# Review of a minibinder against a bacterial Dabb family protein

Target, a bacterial Dabb family protein (possibly a single domain of it): MFIHNVYFWLAIGLDNEAIVAFEEGLESLCQSPPVKSGYYGTPADTHRDVVVNNYSYGMVLIFDDKAGQDAYQVGEVHQCFVAQHMSKWERVVVYDIQTQ

Starting binder, 80 residues: HNQAAELRALFERLAASEKKRSLLRSILKNFEILEERYFGEDGLGEAAFAAAHPEYAGMTKEEFSSTKDYGRRVLEKAEQ

Modelled complex:
């Protein structure tokens, strides 16, 4: 499997309408082909030194393989998400996992 | 890949779909916000844009503005 992990730090001062639209965008990514399973959420209430919990949203997309991730990256849903919402985040971090 | 060409093709596809024209309008509003923030008279500048938005970092100010203007023209024609 190929597991795409994305963490967003949103700009301070976004209004509720902008945040709702961003979440709807994340939902659309999670449901877009060829995503096998997708989930998004906010930081869990965990507080050890190794825990990064200062991001705004995390998203996990599961693909059968890297070819699925490559198709997602050039896909219209992803292109529209970036074009529509990129002004809303100040930082994004990606961790891609190839399972053994 | 030429990011400006990919965006123009995306804008054409969105404008061709009546259901997707409101999405195209939202995208173009976002591009106007970015244009003012980074390339306006008191804008943060090209280096700051490339650092904050690496997916578009290969686009010059002129390419960004002309791509946005192209999207406006395509949307206006579709809405006639």
């Amino acid at each position: 499997m190929f597991i795409h992990n994305v963490y967003f730090w949103l700009a301070i001062g976004l209004d509720n309408e902008a945040i709702v639209a961003f979440e709807e965008g994340l939902e659309s990514l999670c449901q877009s082909p060829p995503v096998k399973s997708g989930y998004y959420g906010t930081p869990a209430d965990t507080h050890r030194d190794v825990v990064v919990n200062n991001y705004s949203y995390g998203m996990v997309l599961i693909f059968d393989d890297k070819a699925g991730q490559d198709a997602y990256q050039v896909g219209e849903v992803h292109q529209c998400f970036v074009a529509q919402h990129m002004s809303k985040w100040e930082r994004v971090v990606v961790y891609d996992i190839q399972t053994q | 890949h030429n990011q400006a060409a990919e965006l123009r093709a995306l804008f054409e596809r969105l404008a061709a779909s009546e259901k997707k024209r409101s999405l195209l309008r939202s995208i173009l509003k976002n591009f106007e916000i970015l244009e003012e923030r980074y390339f306006g008279e008191d804008g943060l500048g090209e280096a700051a844009f490339a650092a904050a938005h690496p997916e578009y970092a290969g686009m010059t100010k002129e390419e960004f503005s002309s791509t946005k203007d192209y999207g406006r023209r395509v949307l206006e024609k579709a809405e006639q």

The site centered on a helical stretch of the target, from E76 to S87. The binder's first two helices covered it, with L10, L14, L23 and I27 gathered around target C80, and R13 and K20 forming salt bridges with target E76. Further along helix 2, binder N30, F31, L34 and R37 met the target between A83 and S87, while a binder loop carrying H53, E55 and Y56 lay against target V82 and M86.

All structures were computed, and each outcome reflects a model's judgment of the interface, with nothing measured. Each mutant was made from the running best and compared with it, and its replacements were carried forward only where stated.

## 1. E6D and I27R

Binder E6, in helix 1, grazed target Q79, while I27, in helix 2, packed against C80, A83 and Q84. The predicted effect of replacing both was negative, and the mutant could not be placed on the target with confidence. A long, charged arginine in a nonpolar contact is the likelier cause, though the pair was not separated.

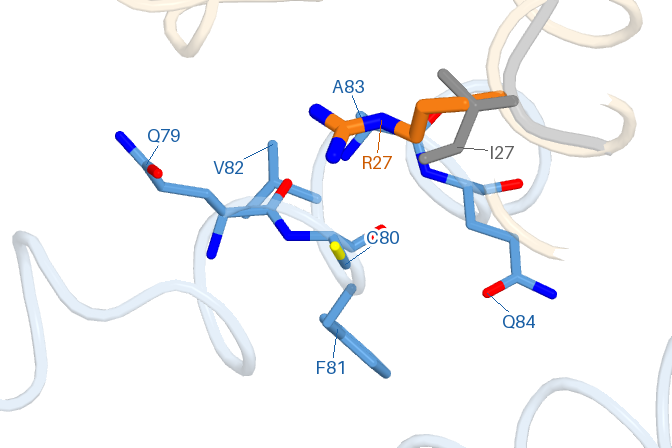
I27R is overlaid on the earlier pose beside target Q79 to Q84, with the old side chain gray, the new one orange and target residues blue. These views use one predicted model apiece and draw its polar contacts as dashes; the description keeps to bonds found in a majority of the models.

## 2. L34F and R37E

In binder helix 2, L34 rested on target M86 and S87, and R37 hydrogen-bonded to the S87 backbone. Together the replacements had a negative predicted effect, leaving no reliable binding mode. Phenylalanine may have been too bulky, or glutamate, which cannot donate a hydrogen bond, may have been a poor neighbor for the backbone.

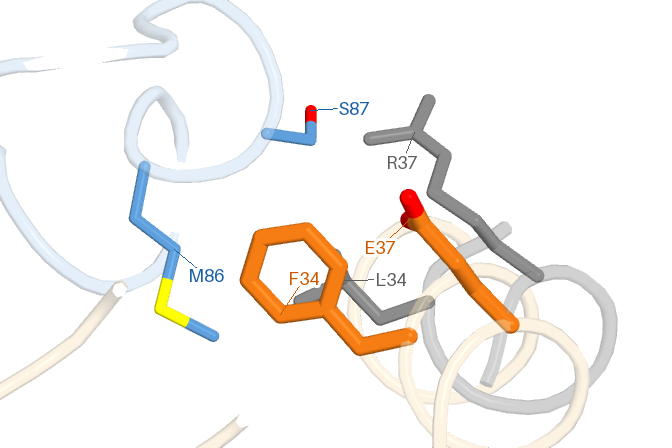
L34F and R37E are shown with target M86 and S87.

## 3. R37L

Here the binder's R37, bonded to the backbone of target S87, was replaced alone. The predicted effect was negligible. Leucine made no lasting contact, while binder F64 gained packing on target M86. In this background the arginine's bond seemed dispensable, or else the new packing made up for it.

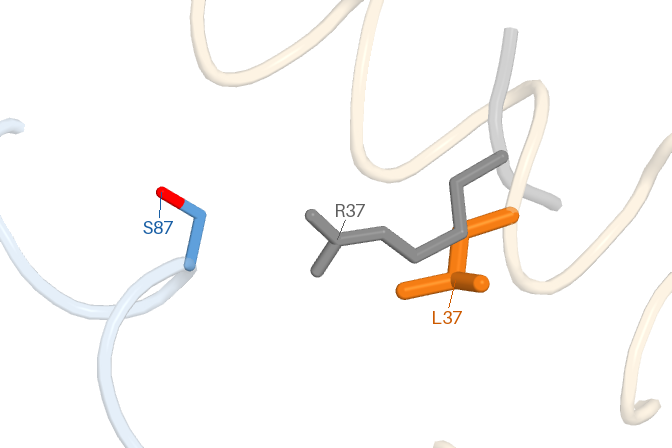
R37L is shown beside target S87.

## 4. L14E

Binder L14, in helix 1, packed against target C80. Glutamate had a negative predicted effect, and the docking became uncertain. The replacement probably removed nonpolar cover from the cysteine and put an acid close to target E76.

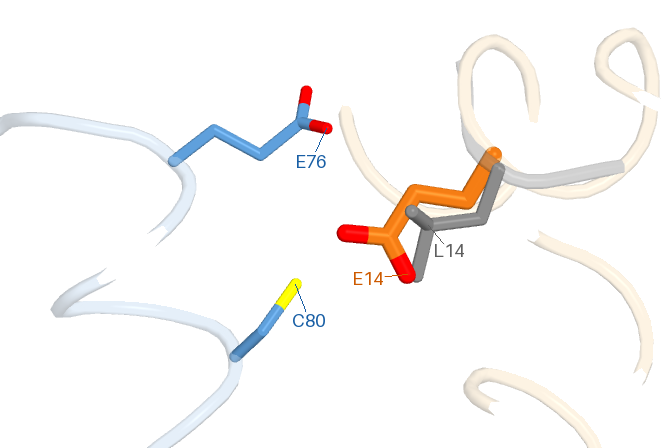
L14E is overlaid on the earlier pose near target E76 and C80.

## 5. R13N and F31I

The binder's R13 formed a salt bridge with target E76, and its F31 lay on A83. For this mutant the prediction was negative, with no dependable pose. Asparagine lacks arginine's charge and reach, and isoleucine lacks the broad face of a ring, so either loss could have mattered.

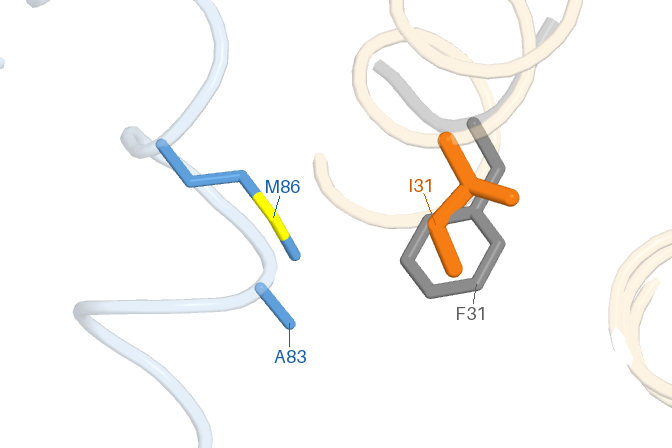
F31I is shown with target A83 and M86.

## 6. I27V

This replacement took one carbon from binder I27, which touched target C80, A83 and Q84. The predicted effect was negative, and the model no longer settled on a convincing complex. Since valine is still nonpolar and arginine had also featured in a setback, the position seems to need both isoleucine's chemistry and its fit.

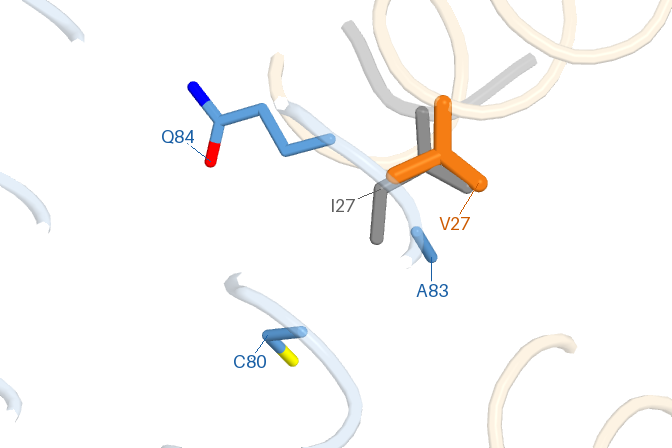
I27V is shown against target C80, A83 and Q84.

## 7. K20N and R37A

Both replacements removed a positive charge from binder helix 2, where K20 paired with target E76 and R37 bonded to the S87 backbone. The predicted effect was about neutral. Neither new residue kept a steady hold on the target. Binder R13 was still available to E76, which may explain why the lysine could be spared.

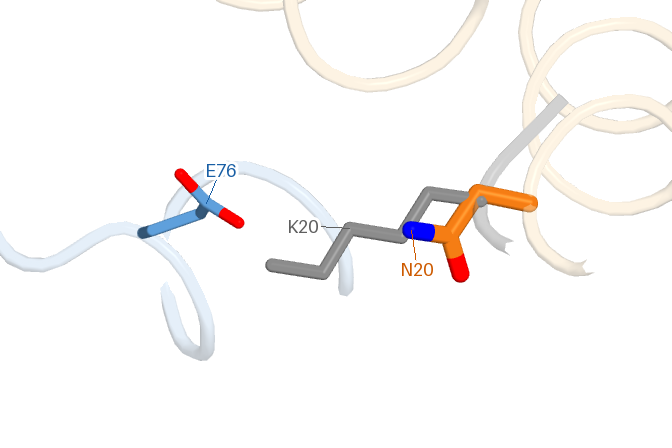
K20N is shown near target E76.

## 8. S26T

Binder S26, in helix 2, only brushed target Q84. Adding a methyl group had a negative predicted effect, and the binder's placement became unreliable. So light a contact does not explain this, although threonine's branch may have crowded its neighbors or suited the helix less well.

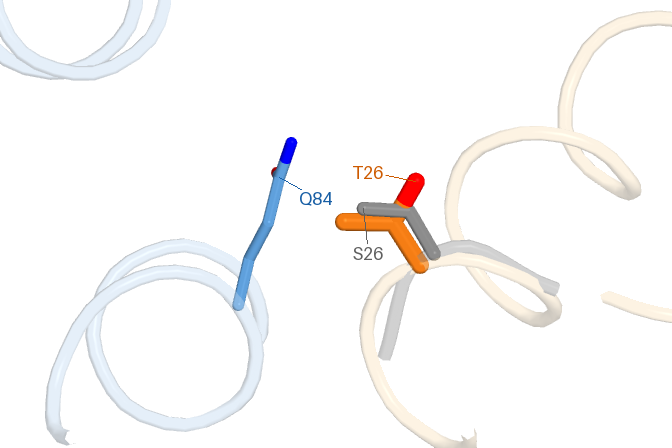
S26T is overlaid on the earlier pose beside target Q84.

## 9. N30S

Binder N30, in helix 2, packed on target Q84 and hydrogen-bonded to S87 and the A83 backbone. The predicted effect was strongly positive, and N30S entered the running best. Serine kept those interactions and added a bond to the Q84 backbone, while binder I33 gained packing on S87. A short hydroxyl side chain probably let helix 2 settle closer to the end of the target helix, where backbone carbonyls are free to accept bonds.

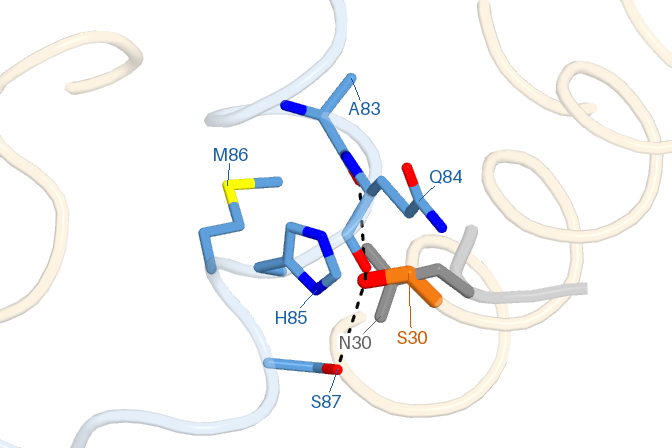
N30S is shown with target A83 to S87.

## 10. E55D

In the binder's loop, E55 leaned on target V82. Shortening it had a positive predicted effect, so E55D was carried forward. Aspartate still packed on V82, and binder S30 actually lost its bonds to S87 and the A83 backbone. The contacts do not account for the gain, though a shorter, less flexible acid may have steadied the loop.

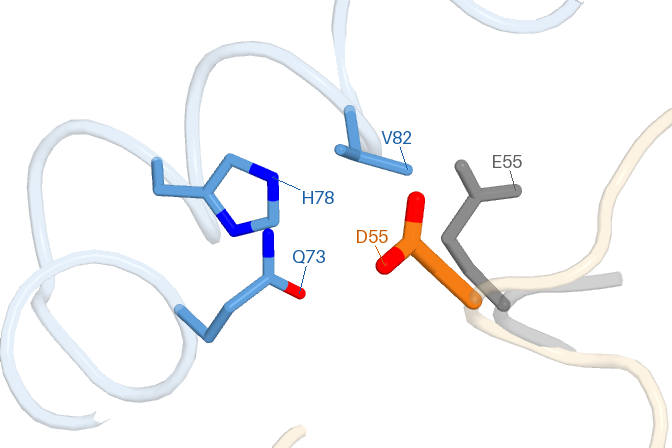
E55D is shown among target Q73, H78 and V82.

## 11. R37L

R37L was tried again, now alongside S30 and D55, with binder R37 still bonded to the backbone of target S87. This time the predicted effect was strongly negative. Leucine again found no steady partner, although binder S30 regained its bond to S87 and H53 gained one to the M86 backbone.

Arginine's value evidently depended on the background. It may have mattered more once S30 had loosened its hold on this end of the site, but the contacts do not settle the question.

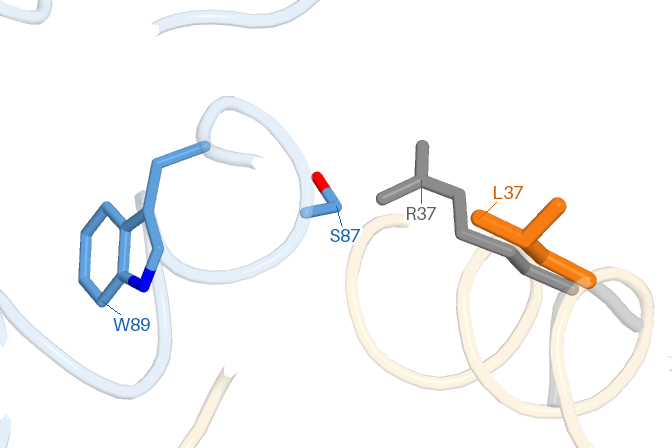
R37L is shown near target S87 and W89.

## 12. E6K

This mutant reversed the charge of binder E6, which was in glancing contact with target Q79. The prediction was essentially unchanged. Lysine only skimmed V74 and Q79, suggesting an exposed rim position where charge matters little.

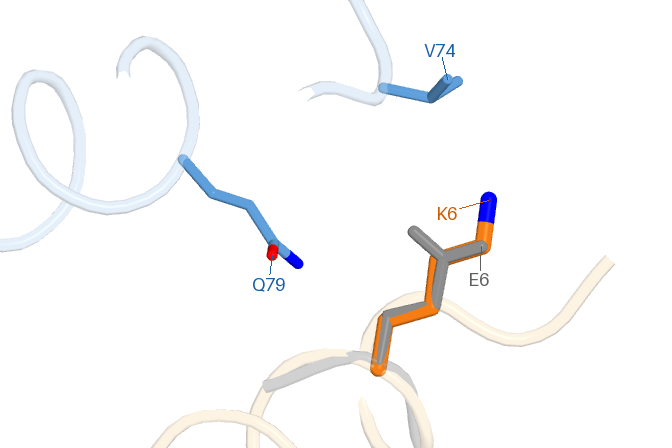
E6K is shown near target V74 and Q79.

## 13. L14D

Binder L14 still covered target C80 when it was replaced by aspartate. A large negative effect was predicted, and no trustworthy pose remained. As with glutamate, the likely cost was a carboxylate forced into a nonpolar patch near target E76.

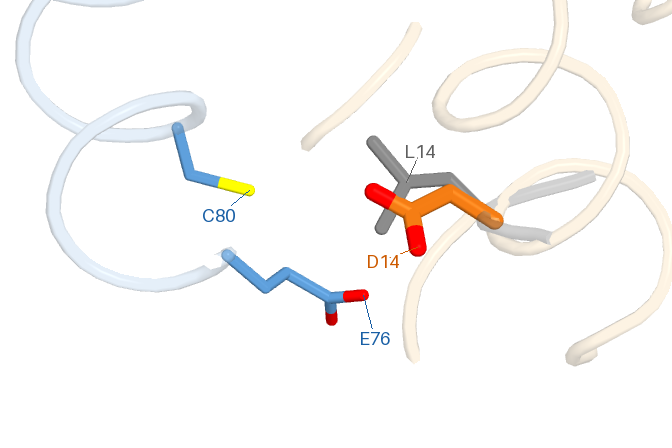
L14D is overlaid on the earlier pose near target E76 and C80.

## 14. F31S

In the running best, binder F31 packed on target M86. Exchanging it for serine gave a strongly negative prediction. Serine had no stable contact with the target, and a new hydrogen bond from binder H53 to target W89 did not compensate. Losing the ring probably left a gap beside the methionine, consistent with the earlier setback that included F31I.

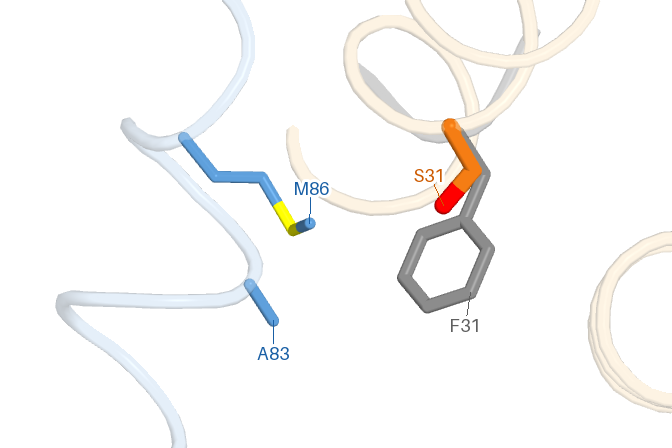
F31S is shown with target A83 and M86.

## 15. L34A and Y70F

Binder L34 touched target M86 and S87, whereas Y70, in helix 4, had no regular contact with the target. The predicted effect was positive, and both replacements joined the running best. Alanine kept the M86 contact, and F70 stayed off the interface. Binder S30 gained packing on Q84 and bonds to the backbones of A83 and S87.

Less bulk at 34 may have allowed a closer approach, which would fit the poor showing of the L34F mutant. However, Y70F could have helped through the binder's own fold, so neither can be credited alone.

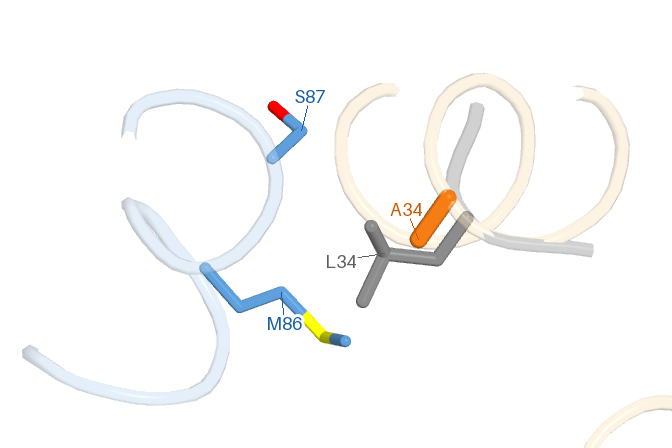
L34A is shown against target M86 and S87.

## 16. L10Y and R13L

In binder helix 1, L10 packed on target E76, Q79 and C80, and R13 was salt-bridged to E76. The pair had a strongly negative predicted effect. Tyrosine kept Q79 and C80 but lost E76, and L13 had no consistent contact. Also gone were the packing of binder L14 on C80 and S30 on Q84, and the salt bridge from K20 to E76. The larger ring, the missing charge or both may have shifted the helices off the site.

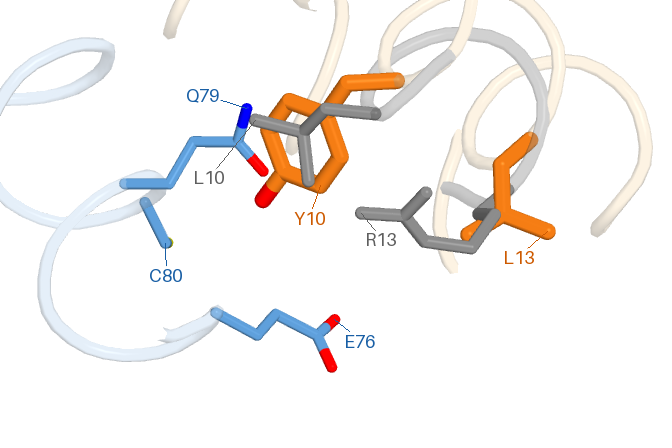
L10Y and R13L are shown with target E76, Q79 and C80.

## 17. D55L and Y56F

By this stage, binder D55 packed on target V82 and hydrogen-bonded to Q73. Its loop neighbor Y56 packed on V82 and M86 and bonded to the A83 backbone. The predicted effect of making both nonpolar was large and negative. Their packing survived, and binder A52 gained contact with target E90, but the hydrogen bonds disappeared. Those bonds probably positioned the loop, though their separate importance is unknown.

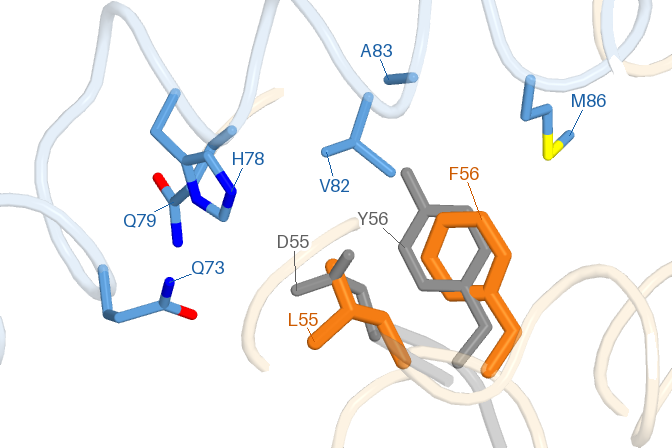
D55L and Y56F are shown with target Q73, H78, Q79, V82, A83 and M86.

## 18. S26Y

Binder S26, at the fringe of target Q84, was replaced by a large aromatic residue. The predicted effect was negative. Tyrosine made no persistent contact, and binder S30 lost its bond to the A83 backbone. Taken with S26T, this suggests that added bulk here disturbs the seating of helix 2.

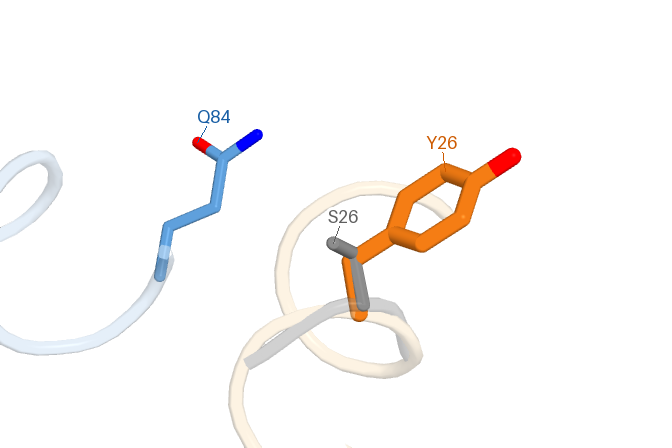
S26Y is shown beside target Q84.

## 19. E6N

This replacement neutralized binder E6, which lightly touched target Q79. No appreciable effect was predicted. Asparagine made the same marginal contact, and this tolerance supports the suspicion that I27R was the trouble in the first mutant.

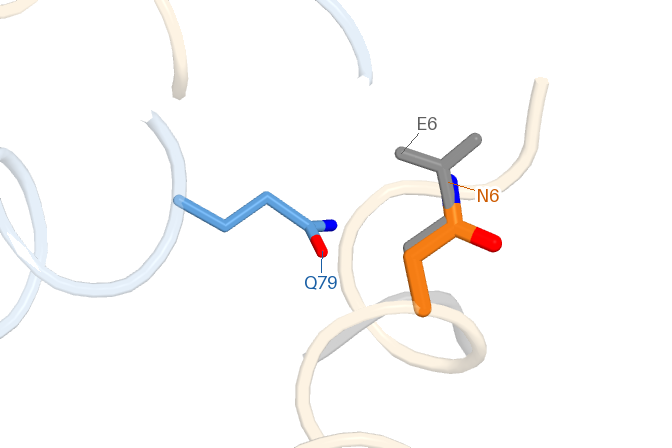
E6N is shown beside target Q79.

## The final design

The best design overall carried N30S, L34A, E55D and Y70F. Its predicted interface was confident and ranked far above that of the starting binder.

Final sequence: HNQAAELRALFERLAASEKKRSLLRSILKSFEIAEERYFGEDGLGEAAFAAAHPDYAGMTKEEFSSTKDFGRRVLEKAEQ

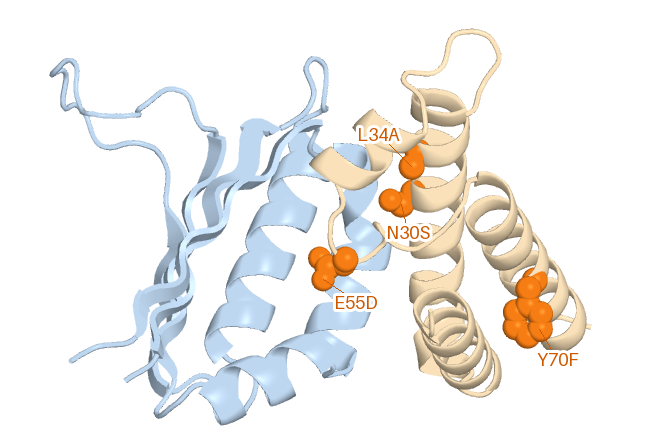
The whole final complex is shown with the target pale blue, the binder pale orange and the side chains that differ from the start as orange spheres.

## What this target wants

The predictions favored close nonpolar packing around target C80, A83 and Q84, supplied by binder L10, L14, L23 and I27, although L23 was never varied. They also favored a positive partner for target E76. K20 could be spared in the starting background, while both mutants lacking R13 fared worse, each with a second replacement.

At the end of the target helix, the clearest predicted gain came from serine at binder position 30, bonding to the backbone around A83 to S87. Target M86 was best served by the ring of binder F31, with alanine at 34 favored only as a pair with F70. R37 was worth keeping once S30 and D55 were present. In the loop, the predictions preferred D55 and Y56, which combined packing on target V82 with hydrogen bonds to Q73 and the A83 backbone. Untested binder residues A52, H53 and P54 extended the final interface to target W89 and V92.

The predictions argued against acids at binder position 14, shrinking I27 or F31, enlarging S26, and stripping the polar groups from 55 and 56 together. Position 6 accepted lysine or asparagine with no predicted benefit or cost.